Client: The target is fatty acyl-CoA reductase, with this sequence: MSTLPLSGKLALVTGASRGIGAATAEALGAAGAHVILTARTVAGLEEVEEHIHSAGGNATIAPLDLIDGESIGRLAQAVSGRWQALDVLVLNAATLGSLAAVPAIDAKEFARLLTLNIAAPQALIAAFDPMLRASANARVIAVTSSVATAPRAYWGGYGASKAALETLVSAYGEEVKNISAIRTHIVDPGATRTAMRARAFPGEDPATLKGPEVVGQAIVDLVLTDRPNGYHHRVD

The starting minibinder is: GRLSEEDAARLRAEAERMLRRFVKNPRTRREYAEHILRSYEEWRAERGLTGEPSLEEFYRFLRDYFPGDFDNAEFFPEDED

Computed backbone of the complex, before any changes:
């Protein structure tokens, strides 16, 4: 019997209830990992769990509101009680907020965006750092956007948050590269066929878009490849 | 190139409709739709396109104009309401 490449490995995916997060979780499960599924929407998580189980994989649901830092810590404690190491951390959950010209960004919306897109990833790294260090081959994957490095009008708040995420994750990788097996990578998913995109662009022909499973598999391939810290991959 | 007034109005309305998912402020939606339309005209001009625009062409432009950021989980908070 062949051993799957991520057999015996533990993965955690944020924003796992739909879209790229769900596809990534399913790809990791298909590769043999046990996948911890986090998101606010329980029903979406149950659907992804069923897909993973039906394909012969393993998943655990952990509903989580990322704005609540104490809940992130409690999740890490619960996970550490069952597993010794975390081998894959996919930082996918994010909010777009409401797009606005920079002077018109609403302060409360901006604070929430920074909390979800920057502070929550930092808290996840902090909470799981001991388990990531315990892994023989840990990977931290940050899902970013092209607007982090190629700014666009009205995308300044979101773009700033994604640029900050890239810097934060890359700095972590630099701190741990010589004292652990942890590597950090940045993924730009590109335009992807999801239910949310179809609702946003009803006139767009979905046949012109890659499926989210392409992004999920690209992330699995990154996890299995020895790339340097801060390696930036754009999915075609 | 340049869009006729009729084509500009049609595509502006399409852009405003699309922006309802991203932009809560109606004034910002109108301003951003104008920015999109001007960007599309520039995109066409750069490629020597002078024929009648179509929704297919417009969405081809938008695919490059808007990255895949729409695909992240928790991307549209209003969908939870």

Consultant: Every structure and effect discussed here is a computer prediction, not a measurement.

Client: Would D69Y be a gain or a loss for binding to the target?

Consultant: A predicted loss, so the starting design remains the baseline. Asp69, in a binder loop, hydrogen-bonds to the target's Ser145 and rests against that serine, Trp155 and Tyr158. Tyrosine keeps only the Trp155 contact. Its large ring probably cannot place a polar group where the short carboxylate sits.

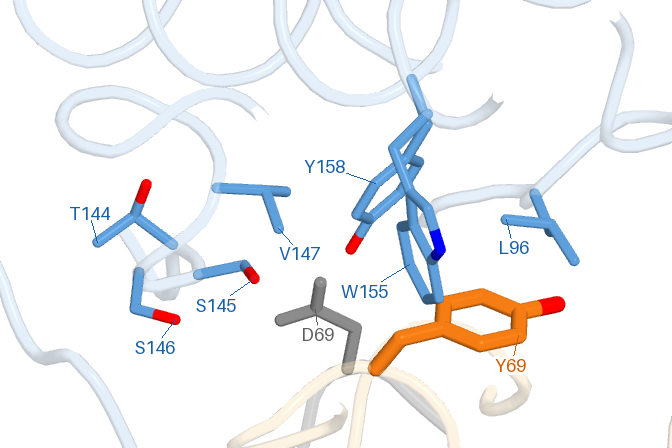
D69Y near target Ser145, Trp155 and Tyr158, with the old side chain in gray, the new one in orange and target residues in blue. In every panel, a dashed line is a polar contact in that particular model; the text counts only contacts that most of the models share.

Client: True or false: the F70I mutant would outperform the baseline in binding.

Consultant: False, the two are predicted to roughly tie, and the binder keeps Phe70. This loop residue lies against target Trp155, Arg197 and Phe201. Isoleucine gives up the arginine but still meets both aromatic rings, which suggests that a smaller hydrophobic side chain can do much the same job.

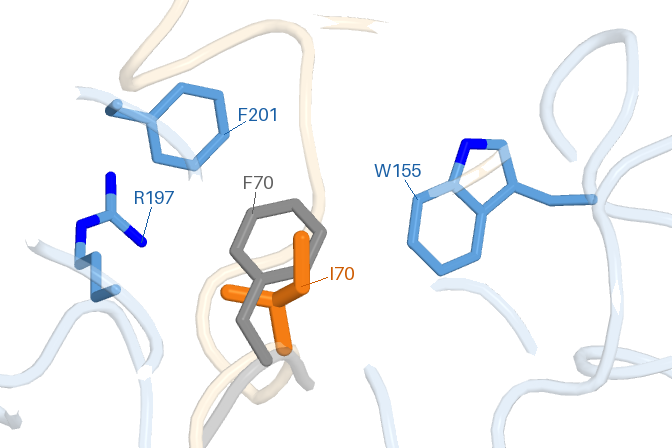
F70I beside target Trp155, Arg197 and Phe201.

Client: Does P67Y cost us anything in binding?

Consultant: Yes, predicted binding drops, so the edit is left out. The binder's loop residue Pro67 touches target Val147. Tyrosine instead reaches target Gly190, Ala191 and Arg234, with a backbone hydrogen bond to Ser146. Meanwhile, binder Asp69 loses its packing against target Ser145, and binder Phe70 leaves target Arg197. Replacing a compact, rigid proline may disturb the neighboring loop.

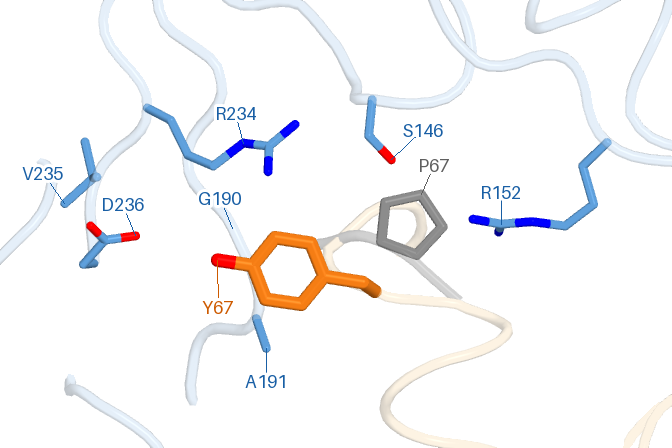
P67Y with target Ser146, Gly190, Ala191 and Arg234.

Client: Imagine a binder that differs from the baseline only by Y65W. How would its affinity compare?

Consultant: Its predicted affinity is higher, and Y65W joins the baseline. In the binder's third helix, Tyr65 makes a backbone hydrogen bond to target Arg152. Tryptophan keeps that bond and also lies against the arginine, plausibly because its broad ring suits that long, flat-ended side chain. Elsewhere, binder Asn72 gains a hydrogen bond to the backbone of target Asn92, while binder Tyr32 loses one to the backbone of target Ala153.

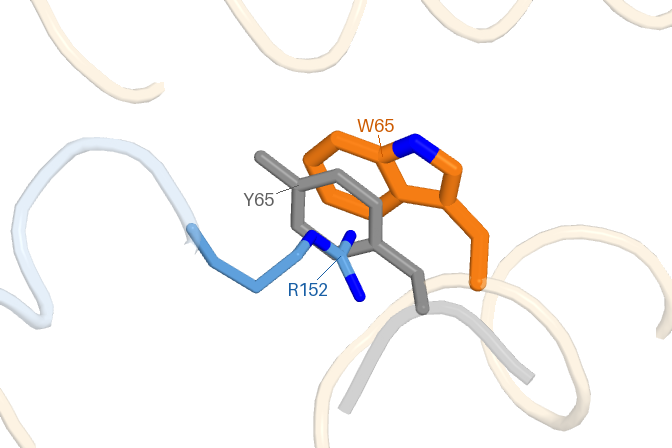
Y65W next to target Arg152.

Client: Classify the E74K mutant as affinity-enhancing, affinity-reducing or neutral.

Consultant: Affinity-reducing, as modelled, so Glu74 stays in the binder's loop. Its backbone hydrogen-bonds to target Ala94, Thr95 and Leu96. Lysine loses those bonds and brings a positive charge close to target Arg40. Repulsion may push the loop out of position, which would explain how a side-chain edit breaks backbone bonds.

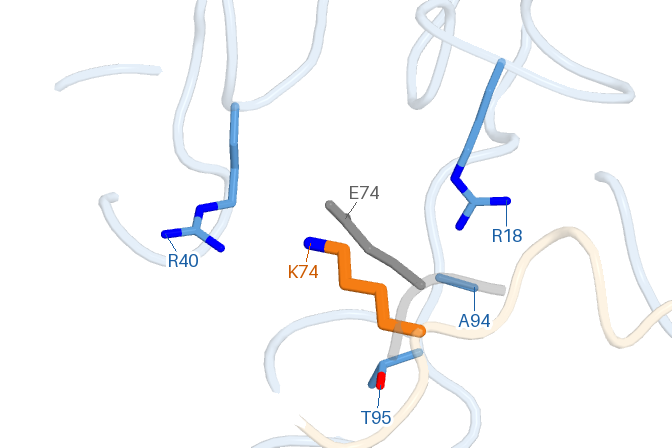
E74K among target Arg18, Arg40, Ala94 and Thr95.

Client: With Y65W in place, would D69Y be a gain or a loss?

Consultant: A loss in predicted binding again, and it is discarded. In this baseline, binder Asp69 hydrogen-bonds to target Ser145 and Ser146, despite the nearby negative charge of Asp188. Tyrosine trades those bonds for one to target Asn92 and sits against Ile20, Val143 and Pro189. The new contacts apparently do not make up for leaving the serines.

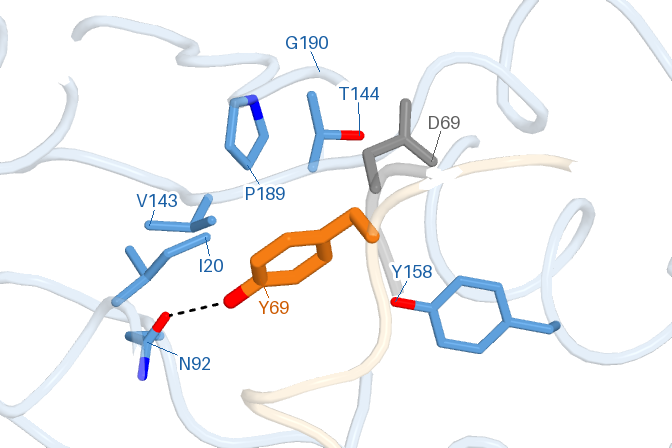
D69Y with target Ile20, Asn92, Val143 and Pro189.

Client: True or false: the F76Y mutant would bind better than the baseline.

Consultant: False, the prediction is about a tie, so the baseline stands. The binder's loop residue Phe76 has no consistent contact with the target, whereas tyrosine reaches target Leu96 and Met196. However, binder Ala73 loses contacts with target Arg18 and Thr95, and binder Asp69 parts from target Pro189. The gains and losses may simply cancel.

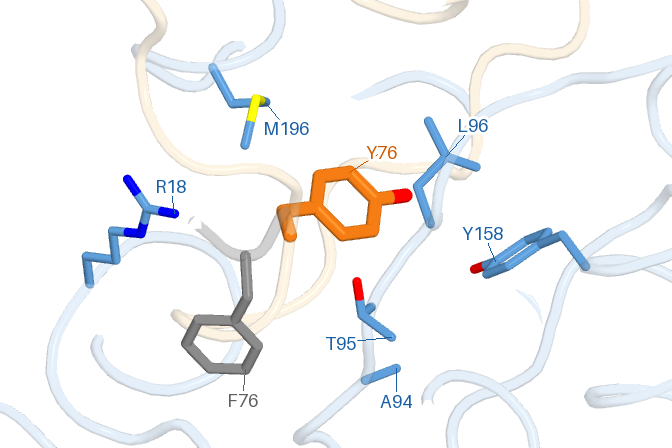
F76Y near target Leu96 and Met196, with the old binder laid onto the new pose.

Client: Do H35S and F76H together cost us any binding?

Consultant: Yes, the pair is computed to bind more weakly, and neither edit is kept. His35, in the binder's second helix, leans on target Ala153 and Tyr154, while the shorter serine makes no lasting contact. Binder His76 only grazes target Gly97, where phenylalanine has no steady partner. The lost helix contact is a reasonable suspect, but this mutant cannot separate the edits.

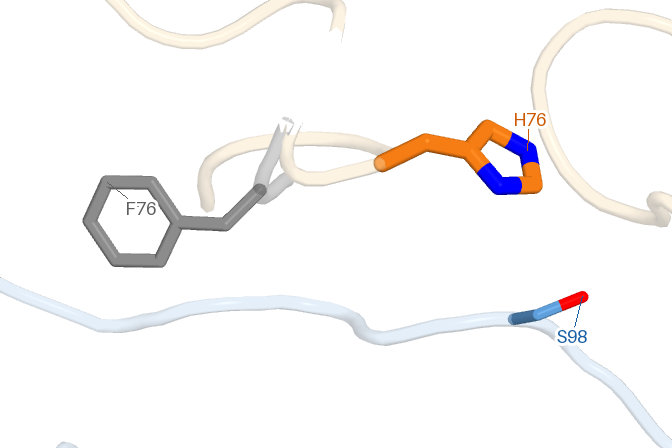
F76H near target Ser98, with the old binder superimposed on the new pose.

Client: Suppose the only differences from the baseline are F22I and A73L. How would affinity compare?

Consultant: Expected affinity is lower, so both are dropped. Phe22, in the binder's first helix, nestles against target Leu96, Leu99 and Ala200; isoleucine keeps the leucines but misses the alanine. In the loop, leucine at binder position 73 exchanges contact with target Ala94 for Tyr158, and neighboring binder Asn72 loses its hydrogen bond to target Asn92. Either edit, or both, could be responsible.

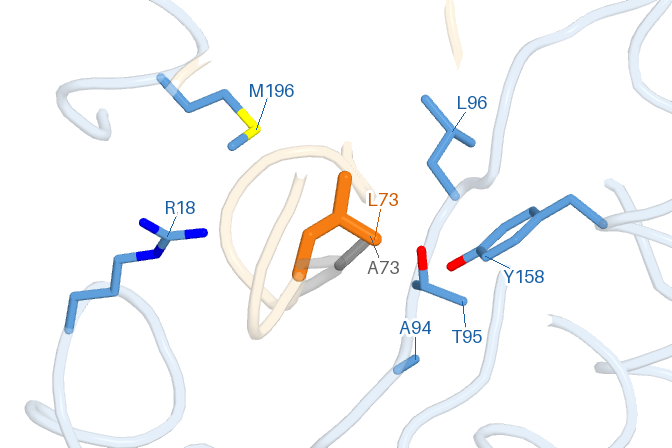
A73L amid target Arg18, Ala94, Thr95, Leu96 and Tyr158.

Client: How would you classify H35S alone: enhancing, reducing or neutral?

Consultant: Affinity-reducing in the prediction, so the binder retains His35. The contacts with target Ala153 and Tyr154 disappear, with no other contact changing. Serine seems too short to span that gap, and this edit is unfavorable even without F76H.

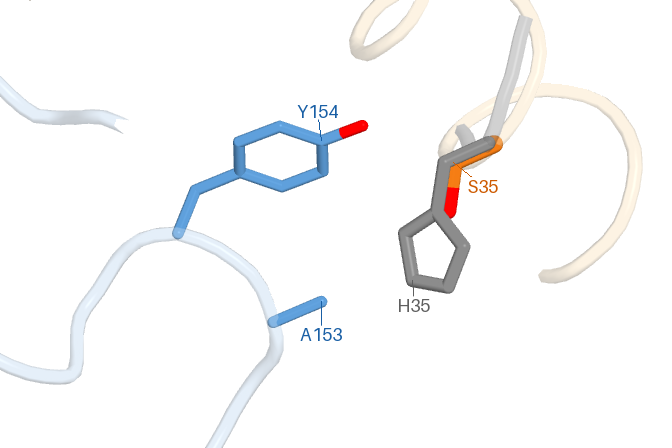
H35S opposite target Ala153 and Tyr154.

Client: Is F22Q a gain or a loss for binding?

Consultant: A computed loss, leaving Phe22 in the binder. Glutamine still touches target Leu96 and Leu99 and adds a backbone hydrogen bond to Ser98, but like isoleucine it misses Ala200. The binder's loop also loses hydrogen bonds to target Thr194 and Arg18. A large aromatic ring probably fills this nonpolar patch better than a flexible amide does.

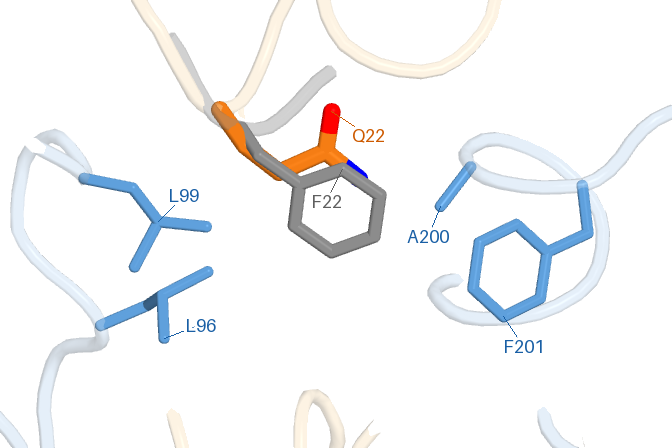
F22Q with target Leu96, Leu99, Ala200 and Phe201.

Client: True or false: the F75Q mutant would outperform the baseline.

Consultant: False, their predicted binding is about level, and the edit is not adopted. The binder's loop residue Phe75 contacts target Leu96 and Met196, while glutamine contacts only Met196. The aromatic ring and its contact with the leucine appear dispensable here.

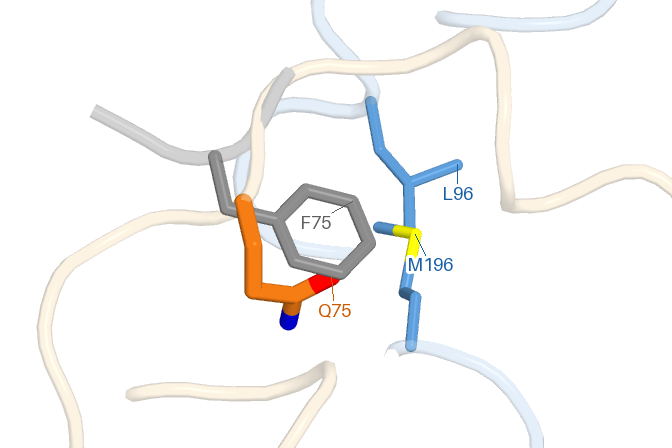
F75Q beside target Leu96 and Met196.

Client: Does V23T cost us anything?

Consultant: No, it gains predicted binding and becomes part of the baseline. Val23, in the loop after the binder's first helix, rests on target Leu99. Threonine preserves that contact and adds hydrogen bonds to target Ser98 and the Leu99 backbone. It has nearly valine's shape but carries a hydroxyl, so it likely adds polar bonds without spoiling the fit. Distant contacts shift too: binder Gly68 gains a backbone hydrogen bond with target Ala191, while binder Asp71 loses its bond to target Thr194.

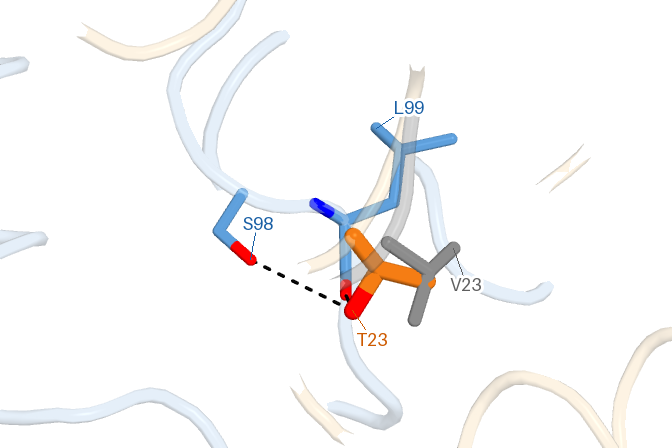
V23T alongside target Ser98 and Leu99.

Client: Picture the baseline with just R63Y and F75P added. How would its affinity compare?

Consultant: Modelled affinity is higher, and both edits are carried forward. Arg63, in the binder's third helix, only brushes the target. Tyrosine settles against target Phe201 and Glu204, hydrogen-bonds to the Glu204 backbone, and uses its own backbone to bond to target Arg197. Proline at binder position 75 keeps target Met196 but releases Leu96 and Ala200. The tyrosine may anchor the helix and the proline may stiffen the loop, but neither edit can be credited separately.

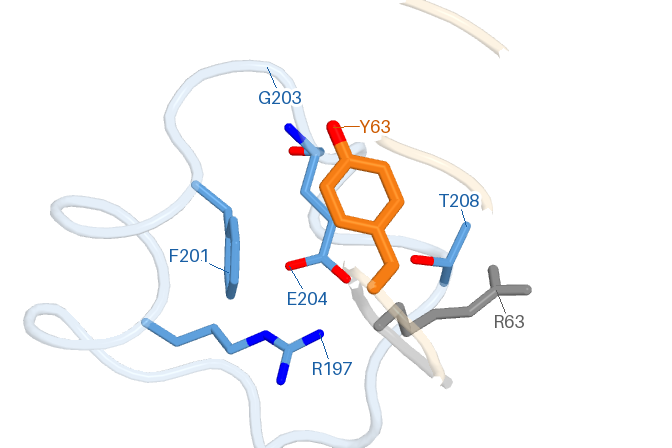
R63Y with target Arg197, Phe201, Glu204 and Thr208.

Client: Classify the mutant carrying Y63K and E74D: enhancing, reducing or neutral?

Consultant: It is predicted to reduce affinity, so the baseline is unchanged. Lysine at binder position 63 loses tyrosine's packing and hydrogen bonds, making only glancing contact. Aspartate at binder position 74 retains the salt bridge that glutamate now makes with target Arg18, along with the bond to Thr95, but loses the backbone pairing with Ala94 and Leu96. Both losses could matter, and their shares are unresolved.

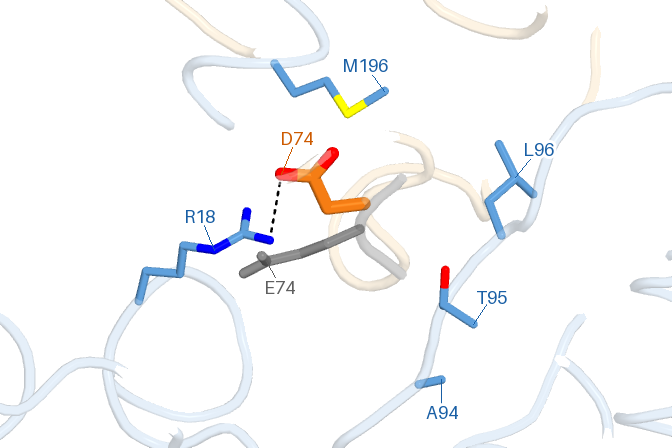
E74D near target Arg18, Ala94, Thr95 and Leu96.

Client: Would Y32F be a gain or a loss?

Consultant: A loss in expected binding, so Tyr32 stays in the binder's second helix. Either ring lies against target Tyr154, but phenylalanine lacks the hydroxyl that hydrogen-bonds to target Trp155. Binder Tyr59 and Leu62 also lose contact with target Phe201, and binder Tyr63 loses its bond to target Arg197. That hydroxyl may help seat the binder more broadly.

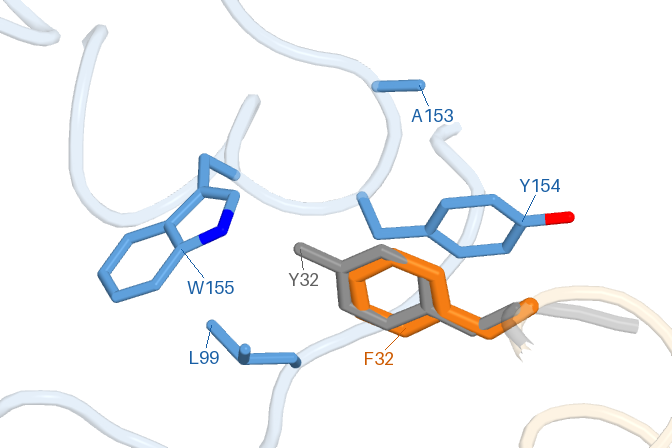
Y32F beside target Tyr154 and Trp155.

Client: Which design is the best overall?

Consultant: The one carrying V23T, R63Y, Y65W and F75P, which is predicted to bind far better than the starting design and has a confidently modelled interface. Its sequence is: GRLSEEDAARLRAEAERMLRRFTKNPRTRREYAEHILRSYEEWRAERGLTGEPSLEEFYRFLYDWFPGDFDNAEPFPEDED

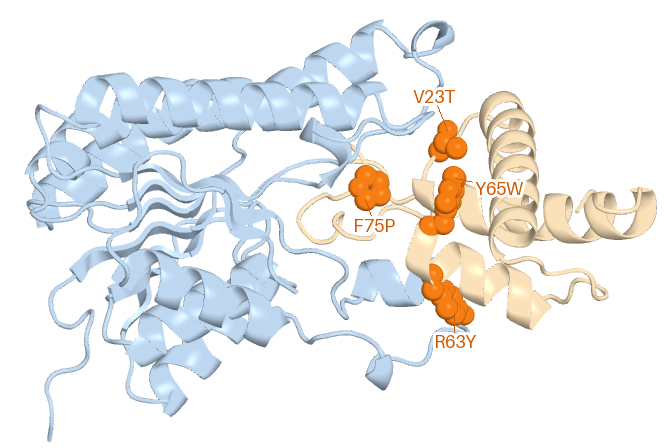
The whole final complex, with the target in pale blue, the binder in pale orange and side chains that differ from the start as orange spheres.

Client: What does this target want from a binder?

Consultant: The predictions favor rings on the binder's helices: Phe22 against target Leu96, Leu99 and Ala200, His35 against target Ala153 and Tyr154, and Trp65 against target Arg152. They also favor side chains that combine packing with a hydroxyl, namely binder Thr23 at target Ser98 and Leu99, and binder Tyr32 at target Tyr154 and Trp155. Binder Tyr63 and Pro75 are favored as a pair.

In the binder's long loop, the predictions favor compact Pro67, a short acidic Asp69 facing the target's serines, and Glu74, whose backbone pairs with target Ala94 and Leu96. Binder positions 70, 75 and 76 tolerate the replacements tried. The edits to avoid, by these predictions, are bulky tyrosine at binder position 67 or 69, a positive charge at 74, a polar amide at 22, a shortened side chain at 35 and removal of the hydroxyl at 32.